Engineer: The target is a winged helix-turn-helix transcriptional regulator from Bacillota, possibly a single domain of it. The site is mostly helical, with some loop residues, and our binder is a 70-residue minibinder.

Target: MIQSGDFCREITALTDALLHLCQRKEKHLLKHAGITSVELRALQAVEEKRQTMRELAQHLGLSPSRVTRVVDSLSRKNLIKREDCPEDRRLCPVVLTPQGLECLKLGEEVLYRFQEQATSCLAEGEKQEVLSVLRRFVKAMEKGMAGE

Starting binder: NPPPAAAHAMNVQMAGGQLELVEEKLADRPDMQPLVEEFRRRFEELAANPDASTEEFGELMRAMREAQQQ

Predicted structure:
């Protein structure tokens, strides 16, 4: 049914539309939780395990300068701090403050509610189908970009 | 030391965000409206007090989150 040129044009338009919708999601997160999506991802990563700045940059897929700006922003918001590790100089991890944990919980709740509302018109079977197709699509794109 | 102005602003934004979520979730629960109104009054009191502690905001946020689960 779909010719090759039609598929490429349609997927480009669909991914552009998804990007726009993700920007609306980011504005919603910022309004209700006071953080950006990359800041939320950083809080999640820090809560999951102790990480140095280098490890966090690798986890988030960010350059060293970008991760530094993210951490500086979160530190100014009193959501994370650097922990001293005098016994092990190889580790100077970034950790959540108590306010950082509250912000993480709020941000996750905000995004859950946003997605729940945004997809409320889909039946449960349709949601499963969307997940299956999107997982396959993302993996295919990752393989194609890495394969050259 | 009193909290920096930036810390207070962040606390107000976070607690305000949590308050909006609880107001929305419980909007169709008339039995819960006195509690929701109490949350709003407490939030406004903390927001108006530049010396309100981060712990006070956290306690309010946790209480609101628990009420949403009732």
């Amino acid at each position: 049914m779909i010719q090759s040129g039609d598929f490429c044009r349609e997927i480009t338009a669909l991914t552009d539309a998804l990007l726009h919708l993700c920007q609306r999601k980011e504005k919603h997160l910022l309004k209700h939780a006071g953080i950006t999506s990359v800041e939320l991802r950083a809080l999640q990563a820090v809560e999951e395990k102790r990480q140095t700045m280098r490890e966090l940059a690798q986890h988030l897929g960010l350059s060293p300068s970008r991760v530094t700006r993210v951490v500086d922003s979160l530190s100014r918001k009193n959501l994370i701090k650097r922990e001293d590790c005098p016994e092990d100089r190889r580790l100077c991890p970034v950790v959540l403050t108590p306010q950082g944990l509250e912000c993480l919980k709020l941000g996750e709740e905000v995004l859950y509610r946003f997605q729940e509302q945004a997809t409320s018109c889909l039946a449960e079977g349709e949601k499963q189908e969307v997940l299956s197709v999107l997982r396959r699509f993302v993996k295919a794109m990752e393989k194609g970009m890495a394969g050259e | 030391n009193p909290p920096p102005a930036a810390a207070h602003a962040m606390n107000v934004q976070m607690a305000g965000g949590q308050l909006e979520l609880v107001e929305e979730k419980l909007a169709d629960r008339p039995d819960m409206q006195p509690l929701v109104e109490e949350f709003r009054r407490r939030f406004e009191e903390l927001a108006a007090n530049p010396d309100a502690s981060t712990e006070e905001f956290g306690e309010l946020m946790r209480a609101m989150r628990e009420a949403q689960q009732q």

Analyst: Binder helix 1 runs along the target's L30 to G34 stretch and its L106, E109 and R113, while helix 3 meets target Q99, E102 and K105. All structures and binding effects here are predictions from modelled interfaces, not measurements.

Engineer: What do Q13T and M14L do in helix 1?

Analyst: Together they are predicted to weaken binding. Q13 hydrogen-bonds to the backbone of target L30 and K31, whereas the shorter threonine only grazes the site. Leucine keeps methionine's contacts with target C103 and L106 but loses E102. Either mutation could be responsible.

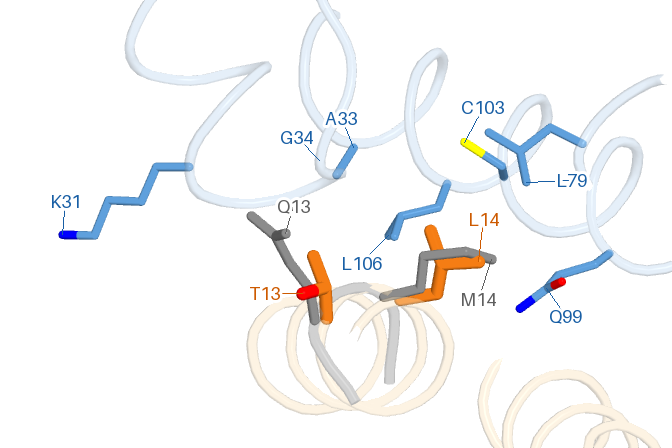
Q13T and M14L near target K31, G34, C103 and L106, with old side chains gray, new ones orange and target residues blue. The close-ups each come from a single predicted structure, whose polar contacts are dashed; only those that persist from model to model count as bonds in the text.

Engineer: And A7V with Q18W, in the same helix?

Analyst: Predicted affinity increases, and this variant becomes the baseline. Q18 touches target L106 and hydrogen-bonds to E109. Tryptophan instead lies against K105 and L106 and bonds to the E102 backbone, while binder K25 gains a salt bridge with target E109. Position 7 has no steady contact either way, so tryptophan is the likelier contributor, though it isn't isolated.

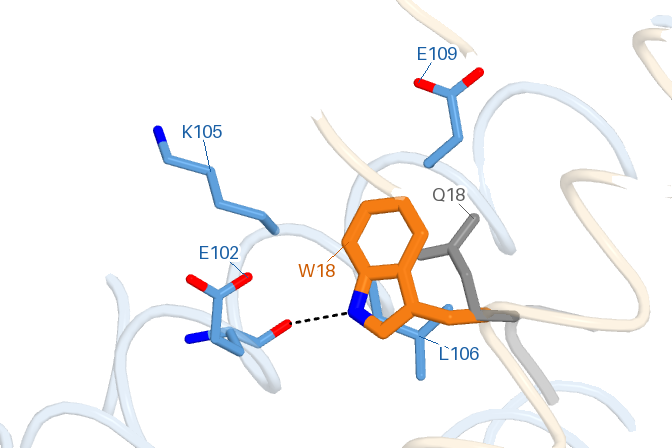
Q18W with target E102, K105, L106 and E109.

Engineer: What about reversing a charge with E20K?

Analyst: Predicted affinity is about the same, so the baseline stays. Glutamate's hydrogen bond to target H32 gives way to simple contact from lysine, which suggests the bond matters little.

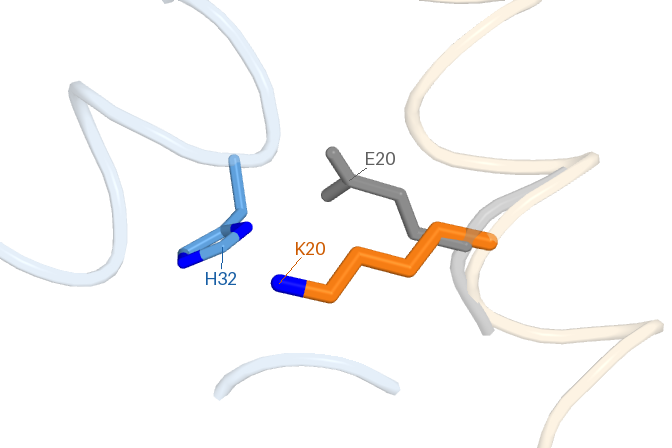
E20K beside target H32.

Engineer: Does G17L, one turn earlier, change anything?

Analyst: It is computed to be roughly neutral and isn't kept. Glycine only skims the target, while leucine rests against its H32 and A33. Binder E20 loses its bond to target H32, and the added packing brings no net gain.

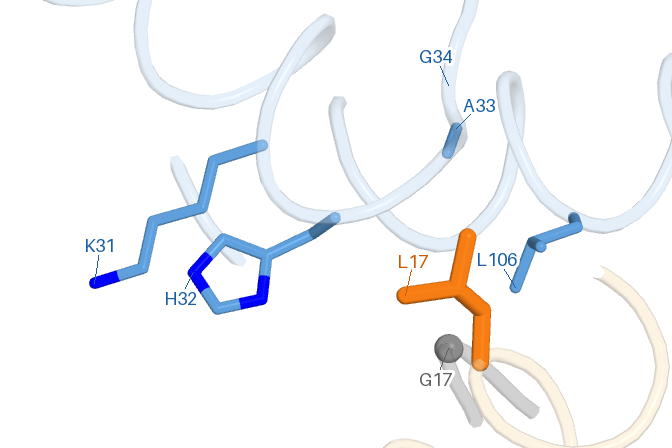
G17L with target K31 through G34 and L106.

Engineer: How does W18F compare?

Analyst: This mutation is computed to be unfavorable. Phenylalanine still meets target L106 but loses K105 and, lacking tryptophan's ring NH, the bond to the E102 backbone. Binder K25's salt bridge goes too. An aromatic ring alone seems insufficient.

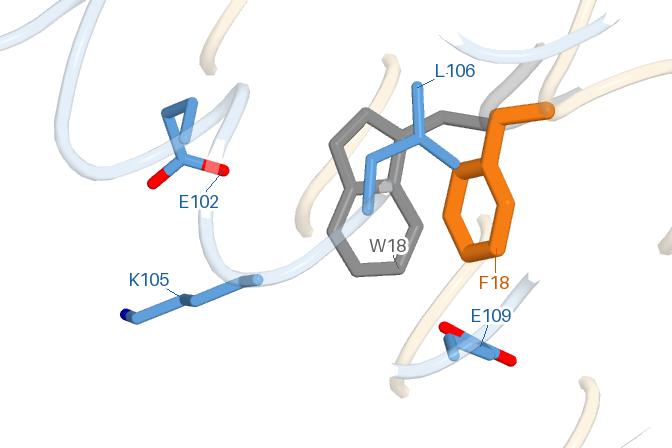
W18F with target E102, K105, L106 and E109.

Engineer: And Q13N, which retains the amide?

Analyst: Predicted affinity decreases. Asparagine is one carbon shorter and only brushes target K31 and G34, without glutamine's backbone bonds. Reach probably matters here, which also fits the threonine variant.

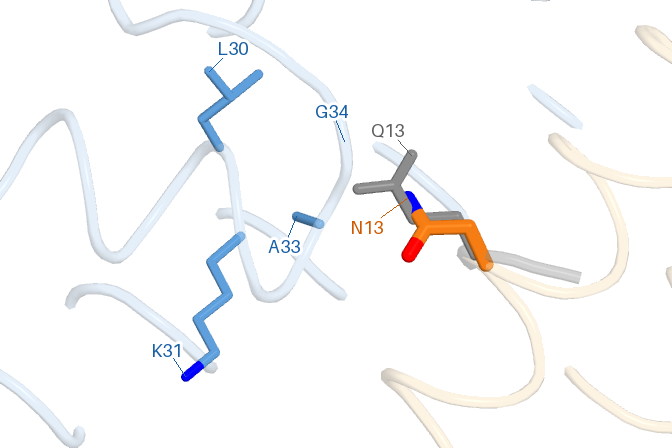
Q13N with target L30, K31, A33 and G34.

Engineer: What do M61E and R65K do in helix 3?

Analyst: They are predicted to weaken binding sharply. In the baseline, M61 leans on target E102, while R65 forms a salt bridge with it and touches K105. The variant has no reliable docked arrangement, so its contacts are unknown. A glutamate beside E102 might be repelled, but that is only an inference.

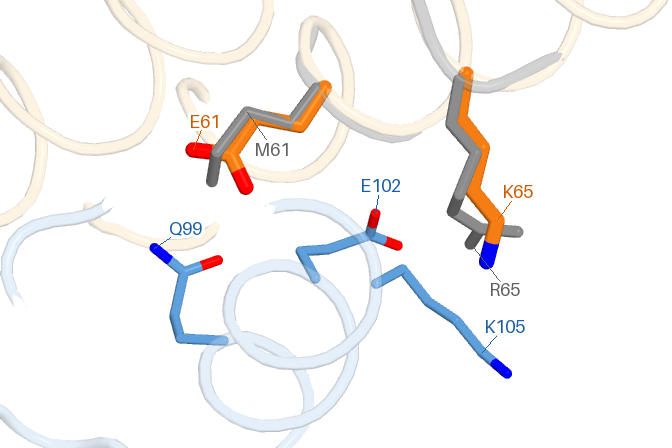
M61E and R65K, laid onto the earlier design's pose, near target Q99, E102 and K105.

Engineer: Back in helix 1, what about M14H with E20R?

Analyst: The pair is computed to be unfavorable. Histidine retains methionine's contacts with target L79 and C103 but loses Q99, and arginine hardly reaches H32, replacing glutamate's hydrogen bond. A polar ring may suit that greasy patch poorly, though the effects aren't separated.

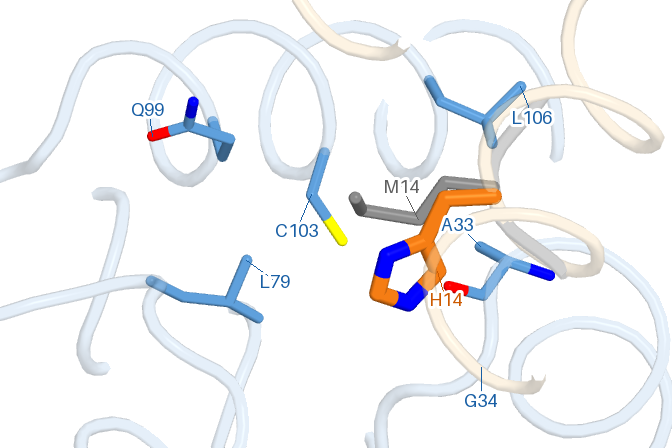
M14H with target L79, Q99, C103 and L106.

Engineer: Suppose we combine R62F and R65M?

Analyst: Predicted affinity decreases steeply. Neither new side chain holds a steady target contact. R62 was already marginal, but R65's salt bridge to target E102 disappears, and binder W18 loses its hold on target E102 and K105. The damage apparently spreads across both helices.

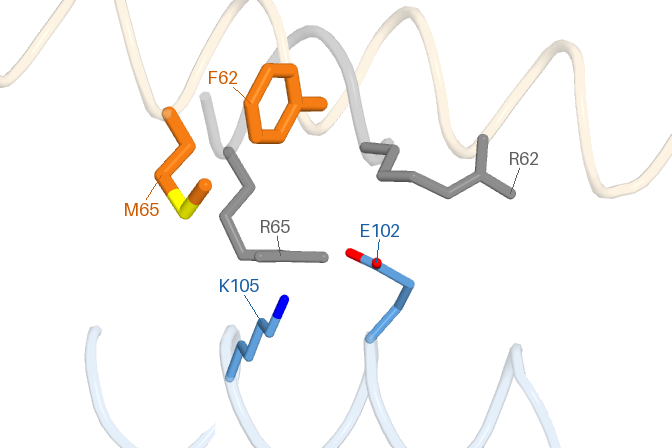
R62F and R65M near target E102 and K105.

Engineer: What happens with T54N, earlier in helix 3?

Analyst: It is predicted to strengthen binding and joins the baseline. Threonine simply touches target Q99. With asparagine, that contact remains and a backbone hydrogen bond appears, plausibly securing this end of the helix. Binder V7 also comes against target N78.

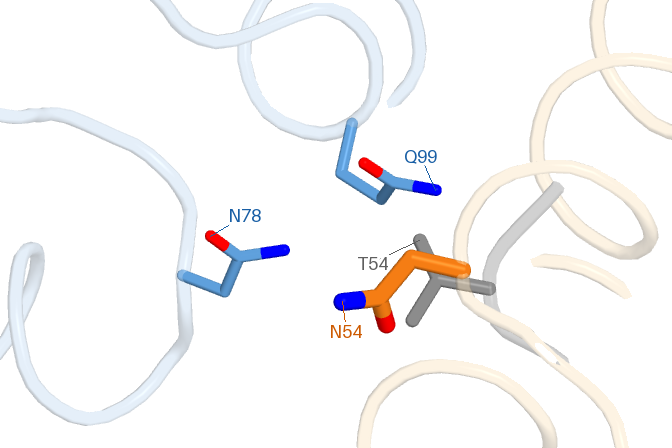
T54N with target N78 and Q99.

Engineer: And M14I together with G58T?

Analyst: This combination is computed to be favorable, and both mutations carry forward. Isoleucine keeps target C103 but gives up L79 and Q99, with binder M10 picking up L79. Threonine reaches target P98, where glycine offered no side chain. Binder N54 now bonds to target Q99 through its side chain, while Q13 loses its bond to target L30. Neither mutation can take the credit alone.

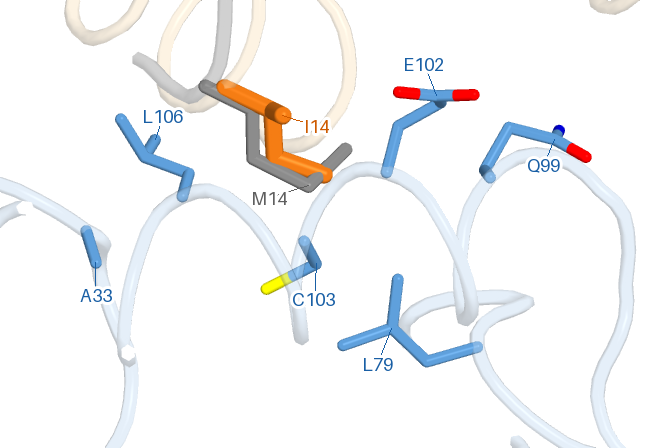
M14I with target L79, Q99, E102, C103 and L106.

Engineer: What does R65K do by itself?

Analyst: Predicted affinity decreases. Lysine preserves the salt bridge to target E102 but loses arginine's contact with K105. Positive charge alone seems inadequate, and arginine's longer reach and flat tip may matter.

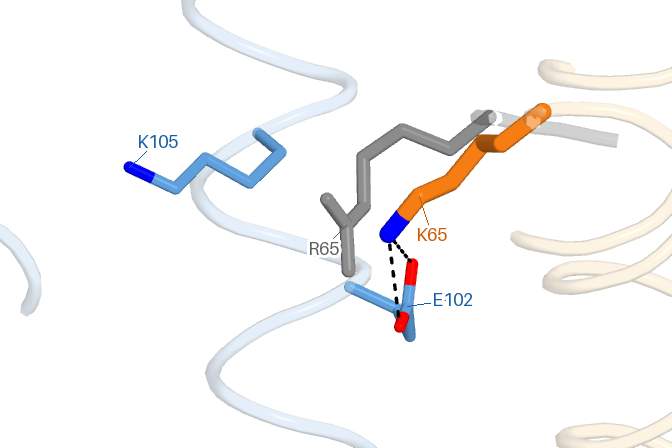
R65K with target E102 and K105.

Engineer: How about L21F in helix 1?

Analyst: Binding is predicted to be essentially unchanged, so leucine stays. Both side chains lie against target E109 and R113, and the ring finds no new partner.

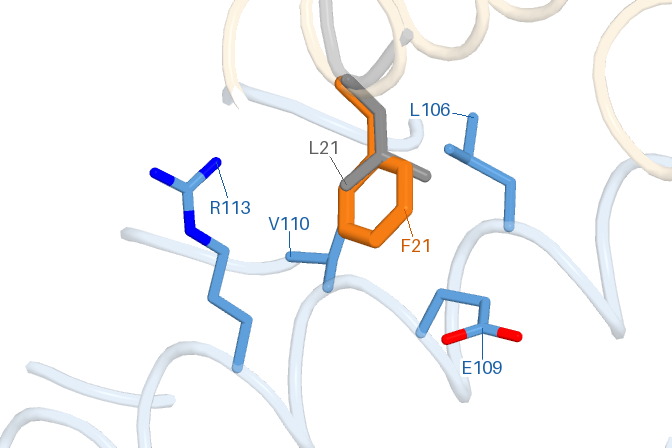
L21F with target L106, E109, V110 and R113.

Engineer: And G17F with R65H?

Analyst: That variant is computed to be strongly unfavorable. Histidine touches target K105 but loses the E102 salt bridge. Phenylalanine covers target K31 through G34 and L106, yet binder M10 loses target G34 and L79, and Q13 loses its bond to target K31. Crowding by the ring could add to the cost of the missing bridge.

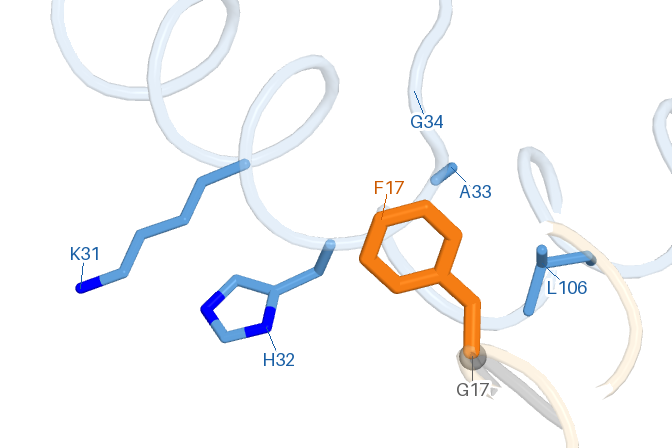
G17F with target K31 through G34 and L106.

Engineer: What comes of I14F and E20M?

Analyst: They are predicted to weaken binding. Phenylalanine extends beyond target C103 to G34, K77 and L79, while binder M10 loses G34 and L79, so the ring may be displacing its neighbor. Methionine at 20 gives up the bond to target H32 and has no stable partner.

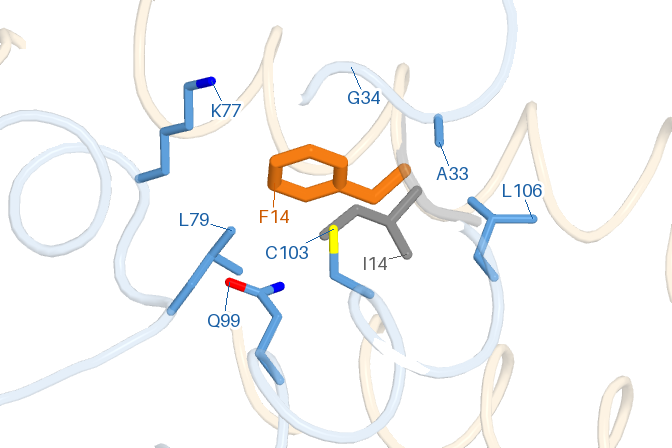
I14F with target G34, K77, L79 and C103.

Engineer: And E20L alone?

Analyst: Predicted affinity holds about level, and the baseline stands. Leucine only grazes target H32, so glutamate's hydrogen bond again looks dispensable. That points toward position 14 in the paired variants that changed E20, without proving it.

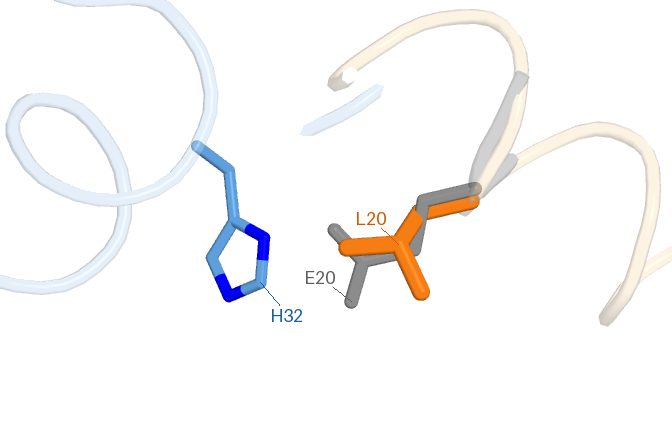
E20L beside target H32.

Engineer: What about M61K with R65A in helix 3?

Analyst: A large decrease in affinity is predicted. Lysine touches target E102 as methionine does, but forms no salt bridge to replace arginine's, and alanine reaches neither E102 nor K105. Binder N54 also loses its bond to target Q99, and T58 its contact with target P98, suggesting that helix 3 loosens.

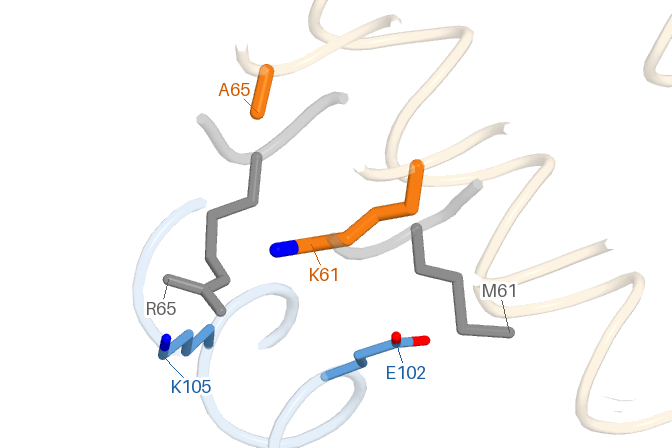
M61K and R65A near target E102 and K105.

Engineer: Which design comes out best overall?

Analyst: The baseline carrying A7V, M14I, Q18W, T54N and G58T. It is predicted to bind far more strongly than the start, with a confidently modelled interface.

Final binder: NPPPAAVHAMNVQIAGGWLELVEEKLADRPDMQPLVEEFRRRFEELAANPDASNEEFTELMRAMREAQQQ

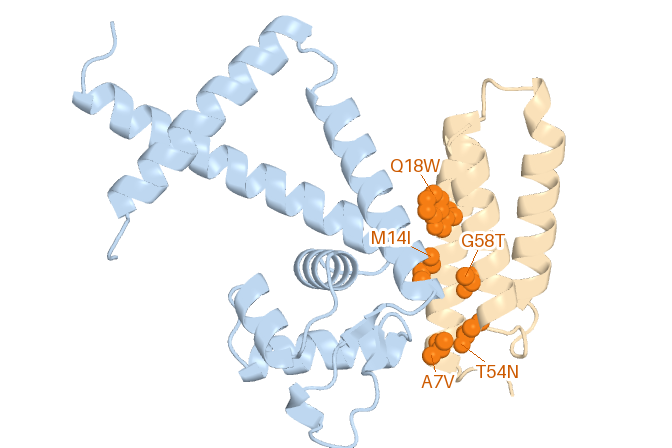
The whole final complex, with the target pale blue, the binder pale orange and side chains that differ from the start as orange spheres.

Engineer: So what does this target want from a binder?

Analyst: On helix 1, the predictions favor glutamine at 13, long enough to reach the target's K31 backbone, and tryptophan at 18, which combines packing against target K105 and L106 with a bond to the E102 backbone. Isoleucine at 14 fits against target C103, beside binder M10 on the G34 and L79 patch. Binder E24 and K25 pair with target R113 and E109, though neither is varied.

On helix 3, they favor arginine at 65, spanning target E102 and K105, and asparagine at 54 for target Q99. Threonine at 58 meets target P98, but its support is shared with I14.

Position 20 tolerates lysine or leucine, and extra bulk from leucine at 17 or phenylalanine at 21 brings no predicted gain. The predictions argue against shortening Q13, shrinking W18 and, above all, replacing R65. Rings at 14 or 17 and charges at 61 also look risky, although those appear only in paired mutations.